Engineer: The surface our minibinder covers on bacterial ATPase P takes in a strand, the helices beside it, and residues near both ends of the chain shown.

The target sequence is MIRIDIPGYRTLNLQHLVLDYNGTLACDGQLISELIPPLRQLADNLTLHVITADTHGSAAQQLAAVSARLEVLEPNNQDVGKQRFIHQLGHDNCAAIGNGYNDHLMLRDAALGLAVIGPEAAATIALNAADTVCLSCYEALELLLRPTRLIATLRR

The starting binder, 64 residues long, is DIEFFSDETLRRLMRAIMRAIRRVLRRGGSGANREELRVLLRQYNALKRELKYREREKKKKKSR

Here is the predicted structure of the unmutated complex.
Amino acid sequence: MIRIDIPGYRTLNLQHLVLDYNGTLACDGQLISELIPPLRQLADNLTLHVITADTHGSAAQQLAAVSARLEVLEPNNQDVGKQRFIHQLGHDNCAAIGNGYNDHLMLRDAALGLAVIGPEAAATIALNAADTVCLSCYEALELLLRPTRLIATLRR
Amino acid sequence: DIEFFSDETLRRLMRAIMRAIRRVLRRGGSGANREELRVLLRQYNALKRELKYREREKKKKKSR
């Protein structure tokens, strides 16, 4: 669990980190290897969930070095599927990171929604739904690892 | 200063900044484009933070 008190914004009690795979953790289907160390560090205090439509284990193989749960969603209505998953975990205890159209409901409903521009294009609806927008997934993970930065970003 | 703008003004500014962000994204990635995005995102995030704060304050008043 990561507890963060953000004055004038919210107290966060995060138990779960939910991450979209393609466009967020991966570029052109390849895991961005620079993300492995911060992901491993976050796994010490959060349960990591990686959401993908990929049923054949490419994401699982690339995430082998990270203690993360892989959640495979059906290809239809992925936005609602991601939203439902966050609610099943207890959305008030979740941080979520995403970049695409199908992330907007998850980002809106999580206790902390972080949208990333990433190496692939980001959907405007996801950028609008999130609590804050980062230029990269690495920067988003760093906000979670360094709560002082997150507080400075969101506090009043 | 942004705390003194109306909700409507904040939303208009966010829409204008979002249009600028989309133009930069369409041009593709370069060092100069990333710095322009960083400036735009700081502005966008500041406005977003203010609107979300106002929405939370409205919820508190309704729940009392």

How do they meet?

Analyst: The binder's first helix lies against target Ile117, Thr124 and Leu127. Its second runs along target Asp131 through Leu135 and reaches Tyr9 and Arg156. All structures and binding effects here are computed, so experiments might show something different.

Engineer: What does R22M do?

Analyst: It ranks higher and becomes the parent, the best design so far, on which further substitutions are made. In the first helix, binder Arg22 hydrogen-bonds to target Thr124, whereas methionine rests against it. Threonine has a methyl group as well as a hydroxyl, so nonpolar contact may suit this spot better than a charge.

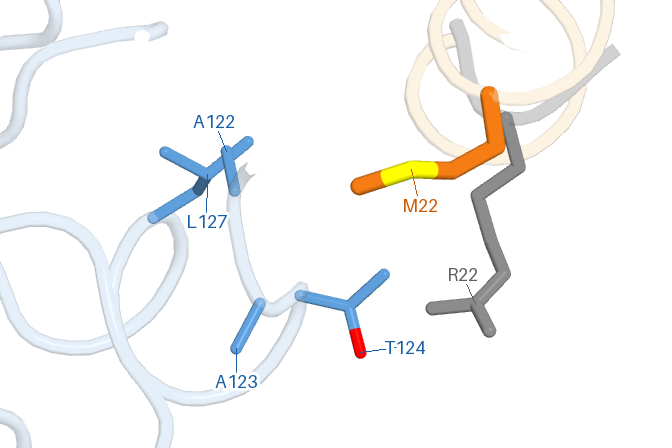
R22M is shown near target Thr124 and Leu127, with the old side chain gray, the new one orange and target residues blue. In every panel, a dashed line is a polar contact in that particular model; the description keeps to bonds found in a majority of the models.

Engineer: And Y44L+E57D, in the second helix?

Analyst: That is a predicted gain, and both substitutions are kept. Binder Leu44 retains the tyrosine's contact with target Val133 but gives up Leu127 and a hydrogen bond to Asn128. Binder Asp57 grazes target Arg156, where the glutamate had no lasting partner. Binder Leu41, Lys48 and Arg49 pick up contacts, though Lys48 also loses packing against target Ala130. The helix may sit better, but neither substitution can be credited alone.

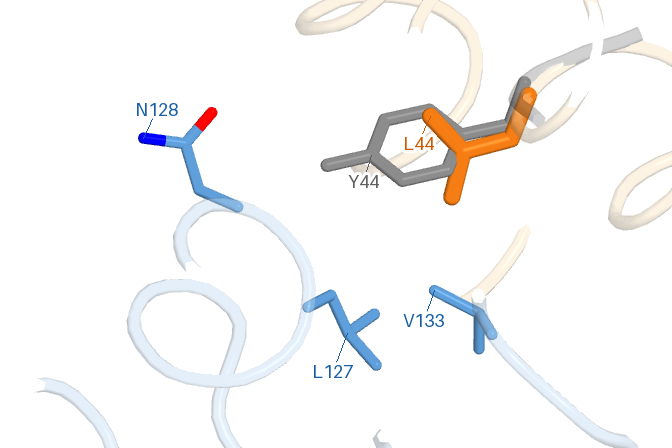
Y44L is shown with target Leu127, Asn128 and Val133.

Engineer: How does M18S+I21M fare?

Analyst: It ranks far lower, so the parent stays. Binder Met18 covers target Leu127 and Asn128, while the small, polar serine meets only Thr124. Binder position 21 skims the target with either side chain, and binder Leu41 loses target Ile117 and Cys134. Uncovering that target leucine is a plausible cause, though the substitutions are not separated.

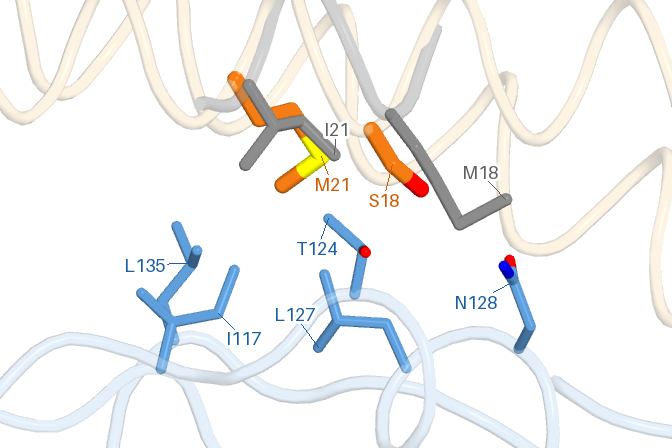
M18S+I21M appears with target Ile117, Thr124, Leu127, Asn128 and Leu135.

Engineer: What about L41V+Y53H+R56L?

Analyst: This design is predicted to strengthen binding and becomes the parent. Binder Val41 keeps target Val133 and Leu135 but lets go of Ile117 and Cys134. Binder His53 packs where the tyrosine did, trading a backbone hydrogen bond with target Pro7 for bonds to the Gly8 and Leu154 backbones. Binder Leu56 stays against target Tyr9 without the arginine's hydrogen bond.

A salt bridge also forms between binder Asp57 and target Arg156, while the one between binder Lys52 and target Asp131 disappears. Histidine's bonding to both ends of the target chain may help, but the gain belongs to the whole set.

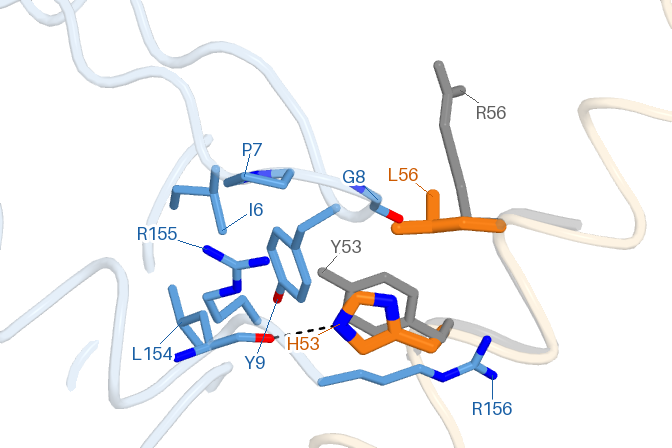
Y53H+R56L is shown with target Gly8, Tyr9, Leu154 and Arg156.

Engineer: What happens with M18S+R34V+N45F?

Analyst: It is a large predicted loss and is dropped. The binder cannot be placed reliably, so there are no new contacts to read. In the parent, binder Arg34 has no stable partner, but Asn45 hydrogen-bonds to target Thr132 and the Val133 backbone, which a phenylalanine side chain cannot do. That change, the shortening of binder Met18, or both may be responsible.

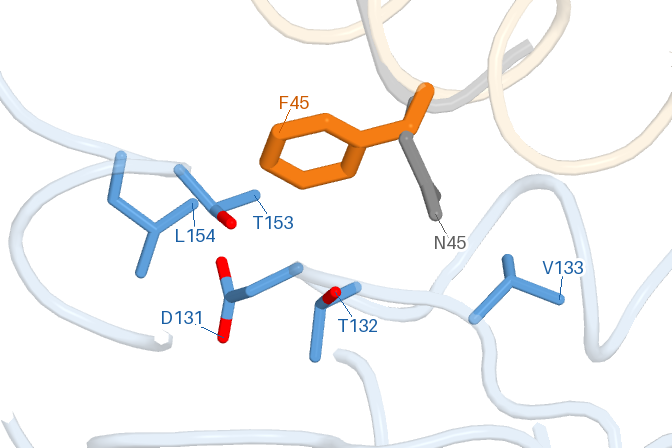
N45F is shown among target Asp131, Thr132, Val133 and Leu154.

Engineer: And L25M+K48E?

Analyst: The pair is predicted to weaken binding and is not kept. Binder Met25 holds the leucine's contact with target Ile117 and adds Ala121. Binder Lys48 donates hydrogen bonds to the backbone of target Leu127, Asn128 and Ala130, whereas glutamate only brushes that region. Binder Arg49 also loses target Arg155. Backbone carbonyl oxygens suit a positive donor, so the charge reversal is the likelier cause.

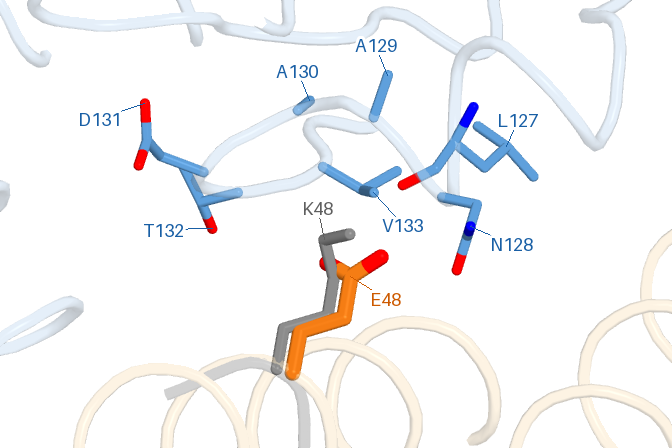
K48E appears beside target Leu127, Asn128, Ala130 and Asp131.

Engineer: What does M14E do?

Analyst: The ranking is about the same, and the parent stands. In the binder's first helix, either side chain makes only glancing contact with target Asn128, so there seems little to gain or lose.

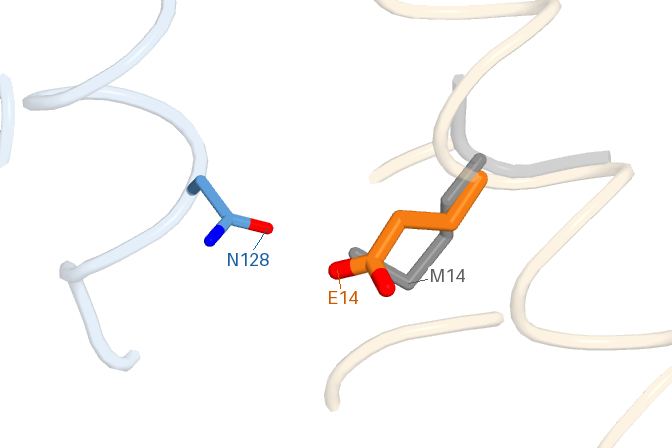
M14E is shown with target Asn128.

Engineer: How about R49K+K62D?

Analyst: It ranks level with the parent and is not adopted. Binder Lys49 keeps the arginine's packing against target Leu154 and Arg155 and its bond to the Arg155 backbone, but loses the bond to Thr153, which appears dispensable. Binder position 62 has no lasting contact either way.

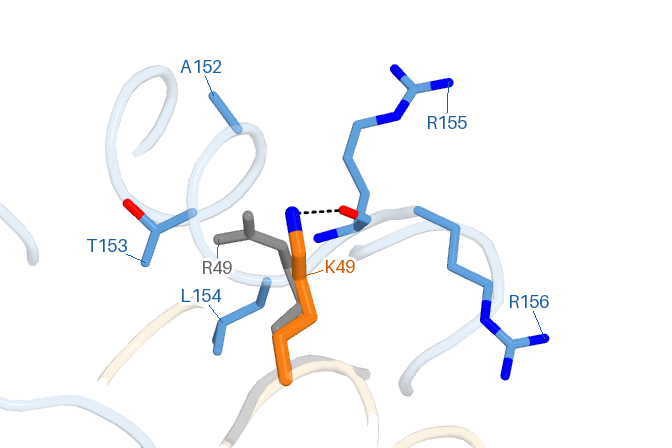
R49K is shown with target Thr153, Leu154 and Arg155.

Engineer: And R11E?

Analyst: No real change is predicted, so the binder keeps Arg11. Neither side chain engages the target steadily, which probably explains why reversing this charge matters so little.

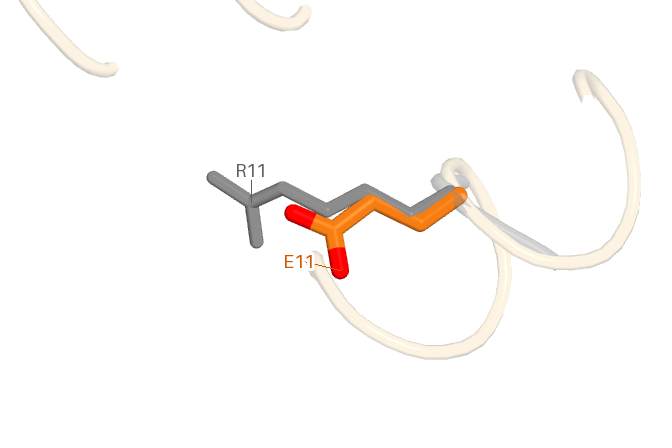
R11E is shown with no target residue near enough to draw.

Engineer: What comes of M18I?

Analyst: It ranks about even, leaving the parent in place. Binder Ile18 covers target Thr124, Leu127 and Asn128 just as methionine does. Set beside the serine designs, this suggests that nonpolar bulk matters here more than exact shape.

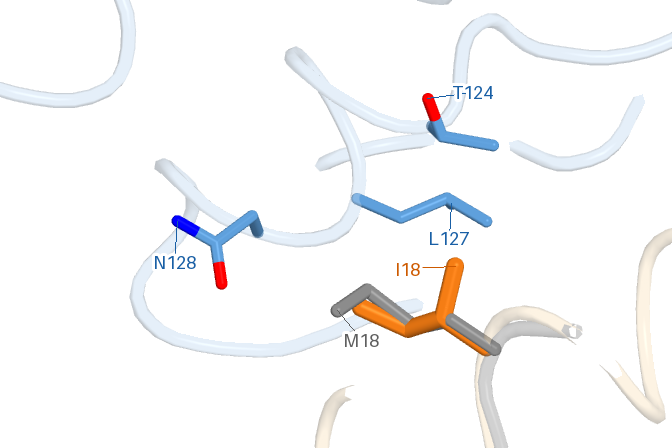
M18I appears with target Thr124, Leu127 and Asn128.

Engineer: What about G29P+K52I?

Analyst: Predicted binding is essentially unchanged, and neither is kept. Binder position 29 lies in a loop, with no stable contact before or after. Binder Ile52 stays against target Tyr9, adds Asp131 and removes a positive charge near Arg10. Relieving that repulsion might be expected to help, so the contacts do not explain the flat result.

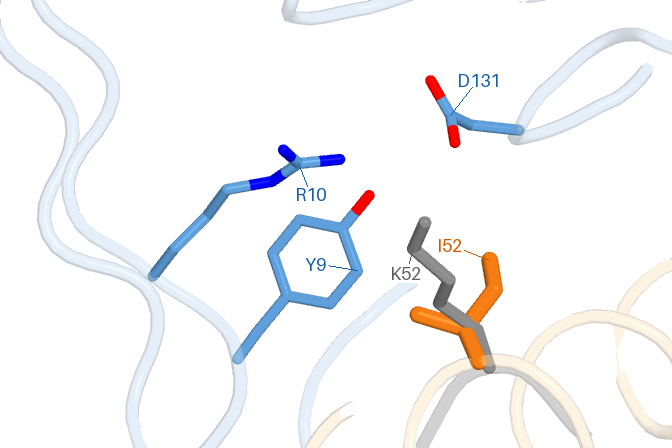
K52I is shown with target Tyr9, Arg10 and Asp131.

Engineer: How does the combination R11E+M18I do?

Analyst: It is about neutral, like each substitution alone, and the parent remains. Binder Glu11 finds no partner, and Ile18 preserves the methionine's packing. Binder Asn45 loses its hydrogen bond to target Thr132 at no evident cost.

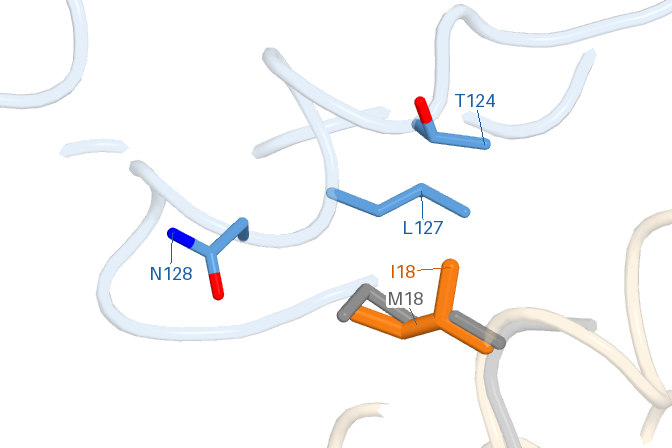
M18I is drawn beside target Thr124, Leu127 and Asn128.

Engineer: And M14E+K62D?

Analyst: The design ranks alongside the parent and is set aside. Binder position 14 still only skims target Asn128, and binder position 62 still has no regular contact. The added negative charge apparently matters little at these peripheral sites.

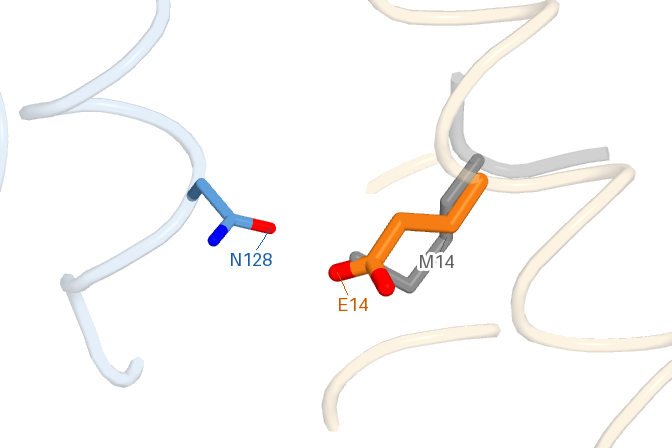
M14E appears next to target Asn128.

Engineer: What is the result for M18I+L51I?

Analyst: There is no clear predicted gain or loss, so the parent holds. Binder Ile18 again matches methionine on the target helix, while binder position 51 makes no sustained contact as either leucine or isoleucine.

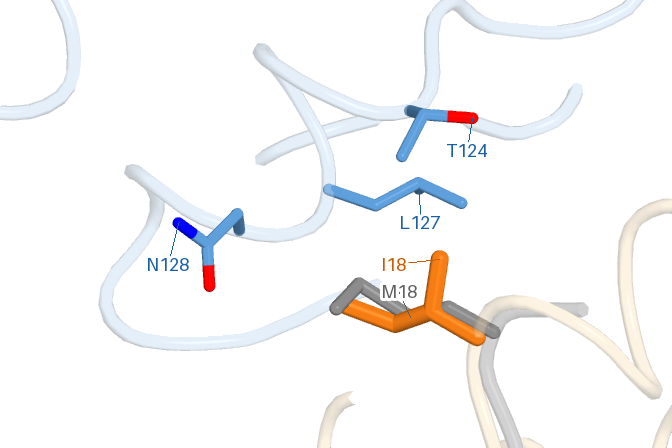
M18I is shown against target Thr124, Leu127 and Asn128.

Engineer: How about V41Y+N45A+K48R?

Analyst: It is predicted to diminish binding sharply and is discarded. No dependable bound arrangement emerges, so any reason must be inferred from the parent. Tyrosine may crowd the place where binder Val41 meets target Val133 and Leu135. Alanine cannot make the side-chain hydrogen bonds of binder Asn45. Arginine keeps the charge of binder Lys48, but its broad, flat end may fit the target carbonyls poorly. Any of these could contribute.

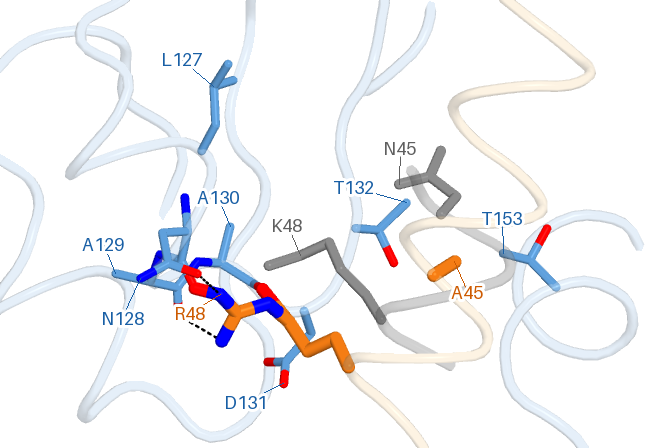
N45A+K48R is shown with target Leu127, Asn128, Ala130 and Thr132.

Engineer: What does L44M do?

Analyst: The ranking hardly moves, and binder Leu44 stays. Methionine lies more fully against target Val133, which leucine only grazes in this parent, but binder Met18 loses contact with target Asn128. The two effects may cancel.

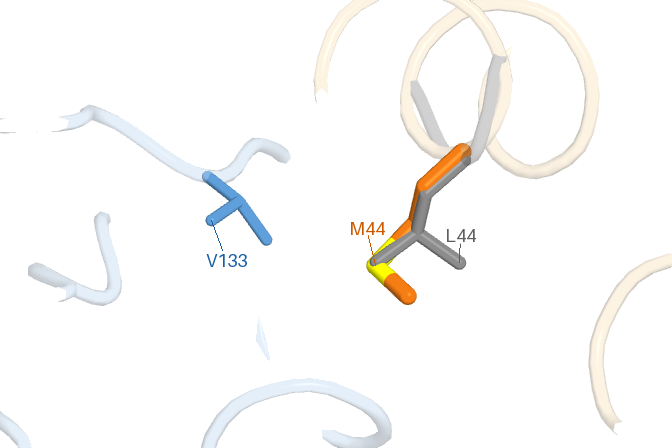
L44M is shown with target Val133.

Engineer: And L37M?

Analyst: It ranks much the same and is not carried forward. In the binder's second helix, methionine turns a marginal contact with target Leu135 into proper packing, which is apparently too little to shift the prediction.

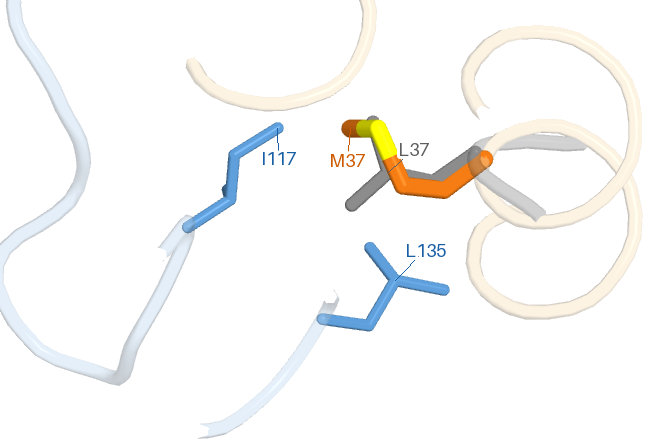
L37M appears with target Ile117 and Leu135.

Engineer: What happens with D7E+M14E+R49K?

Analyst: Predicted binding holds about steady, so the parent is retained. Binder position 7 remains without a stable partner, and 14 just reaches target Asn128. Binder Lys49 keeps target Leu154 and the Arg155 backbone bond, but loses the Thr153 bond and the packing against Arg155. The bond from binder Asn45 to target Thr132 also goes, again suggesting it is not essential.

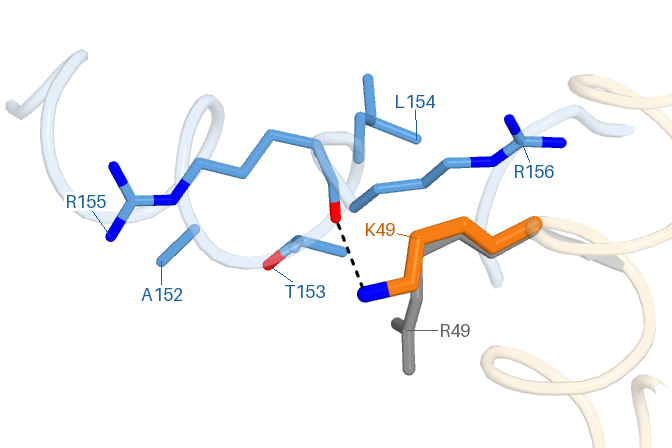
R49K is drawn with target Thr153, Leu154 and Arg155.

Engineer: Which design is best overall?

Analyst: The one carrying R22M+L41V+Y44L+Y53H+R56L+E57D. It ranks far higher than the start, and its interface is predicted with confidence.

Its sequence is DIEFFSDETLRRLMRAIMRAIMRVLRRGGSGANREELRVLVRQLNALKRELKHRELDKKKKKSR

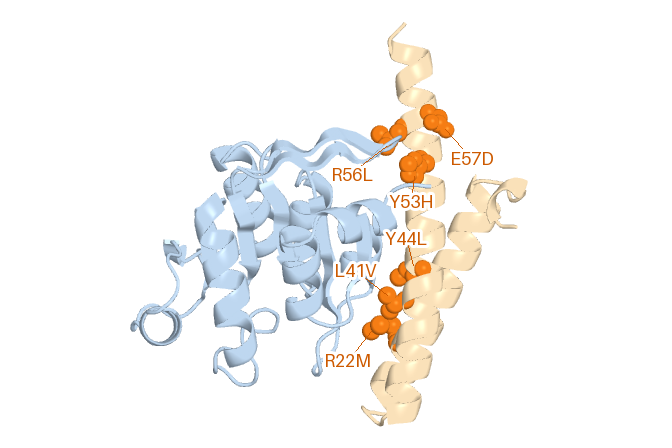
The whole final complex is shown with the target pale blue, the binder pale orange and side chains that differ from the start as orange spheres.

Engineer: So what does this target want from a binder?

Analyst: The predictions favor a helix whose side chains hydrogen-bond to exposed target backbone. Binder Asn45 offers an amide to target Val133, and binder Lys48 offers a positive donor to target Leu127, Asn128 and Ala130. Arginine or lysine at binder position 49 reaches target Arg155, while binder His53 links target Gly8 and Leu154. Beside these, acidic binder Glu50 and Asp57 pair with target Arg156.

They also favor nonpolar packing around those bonds: methionine or isoleucine at binder position 18 over target Leu127, binder Leu25 on target Ile117, binder Val41 on target Val133 and Leu135, and binder Leu56 on target Tyr9. Methionine is preferred to arginine at binder position 22, the only gain traced to a single substitution, although it is not among the final design's main contacts.

The changes to avoid are serine at binder position 18, a side chain unable to hydrogen-bond at 45, and an acid at 48, with caution over tyrosine at 41 and arginine at 48. Each warning is inferred from designs with several substitutions. Changes at peripheral binder positions such as 7, 11, 14, 29, 51 and 62 leave predicted binding about where it is.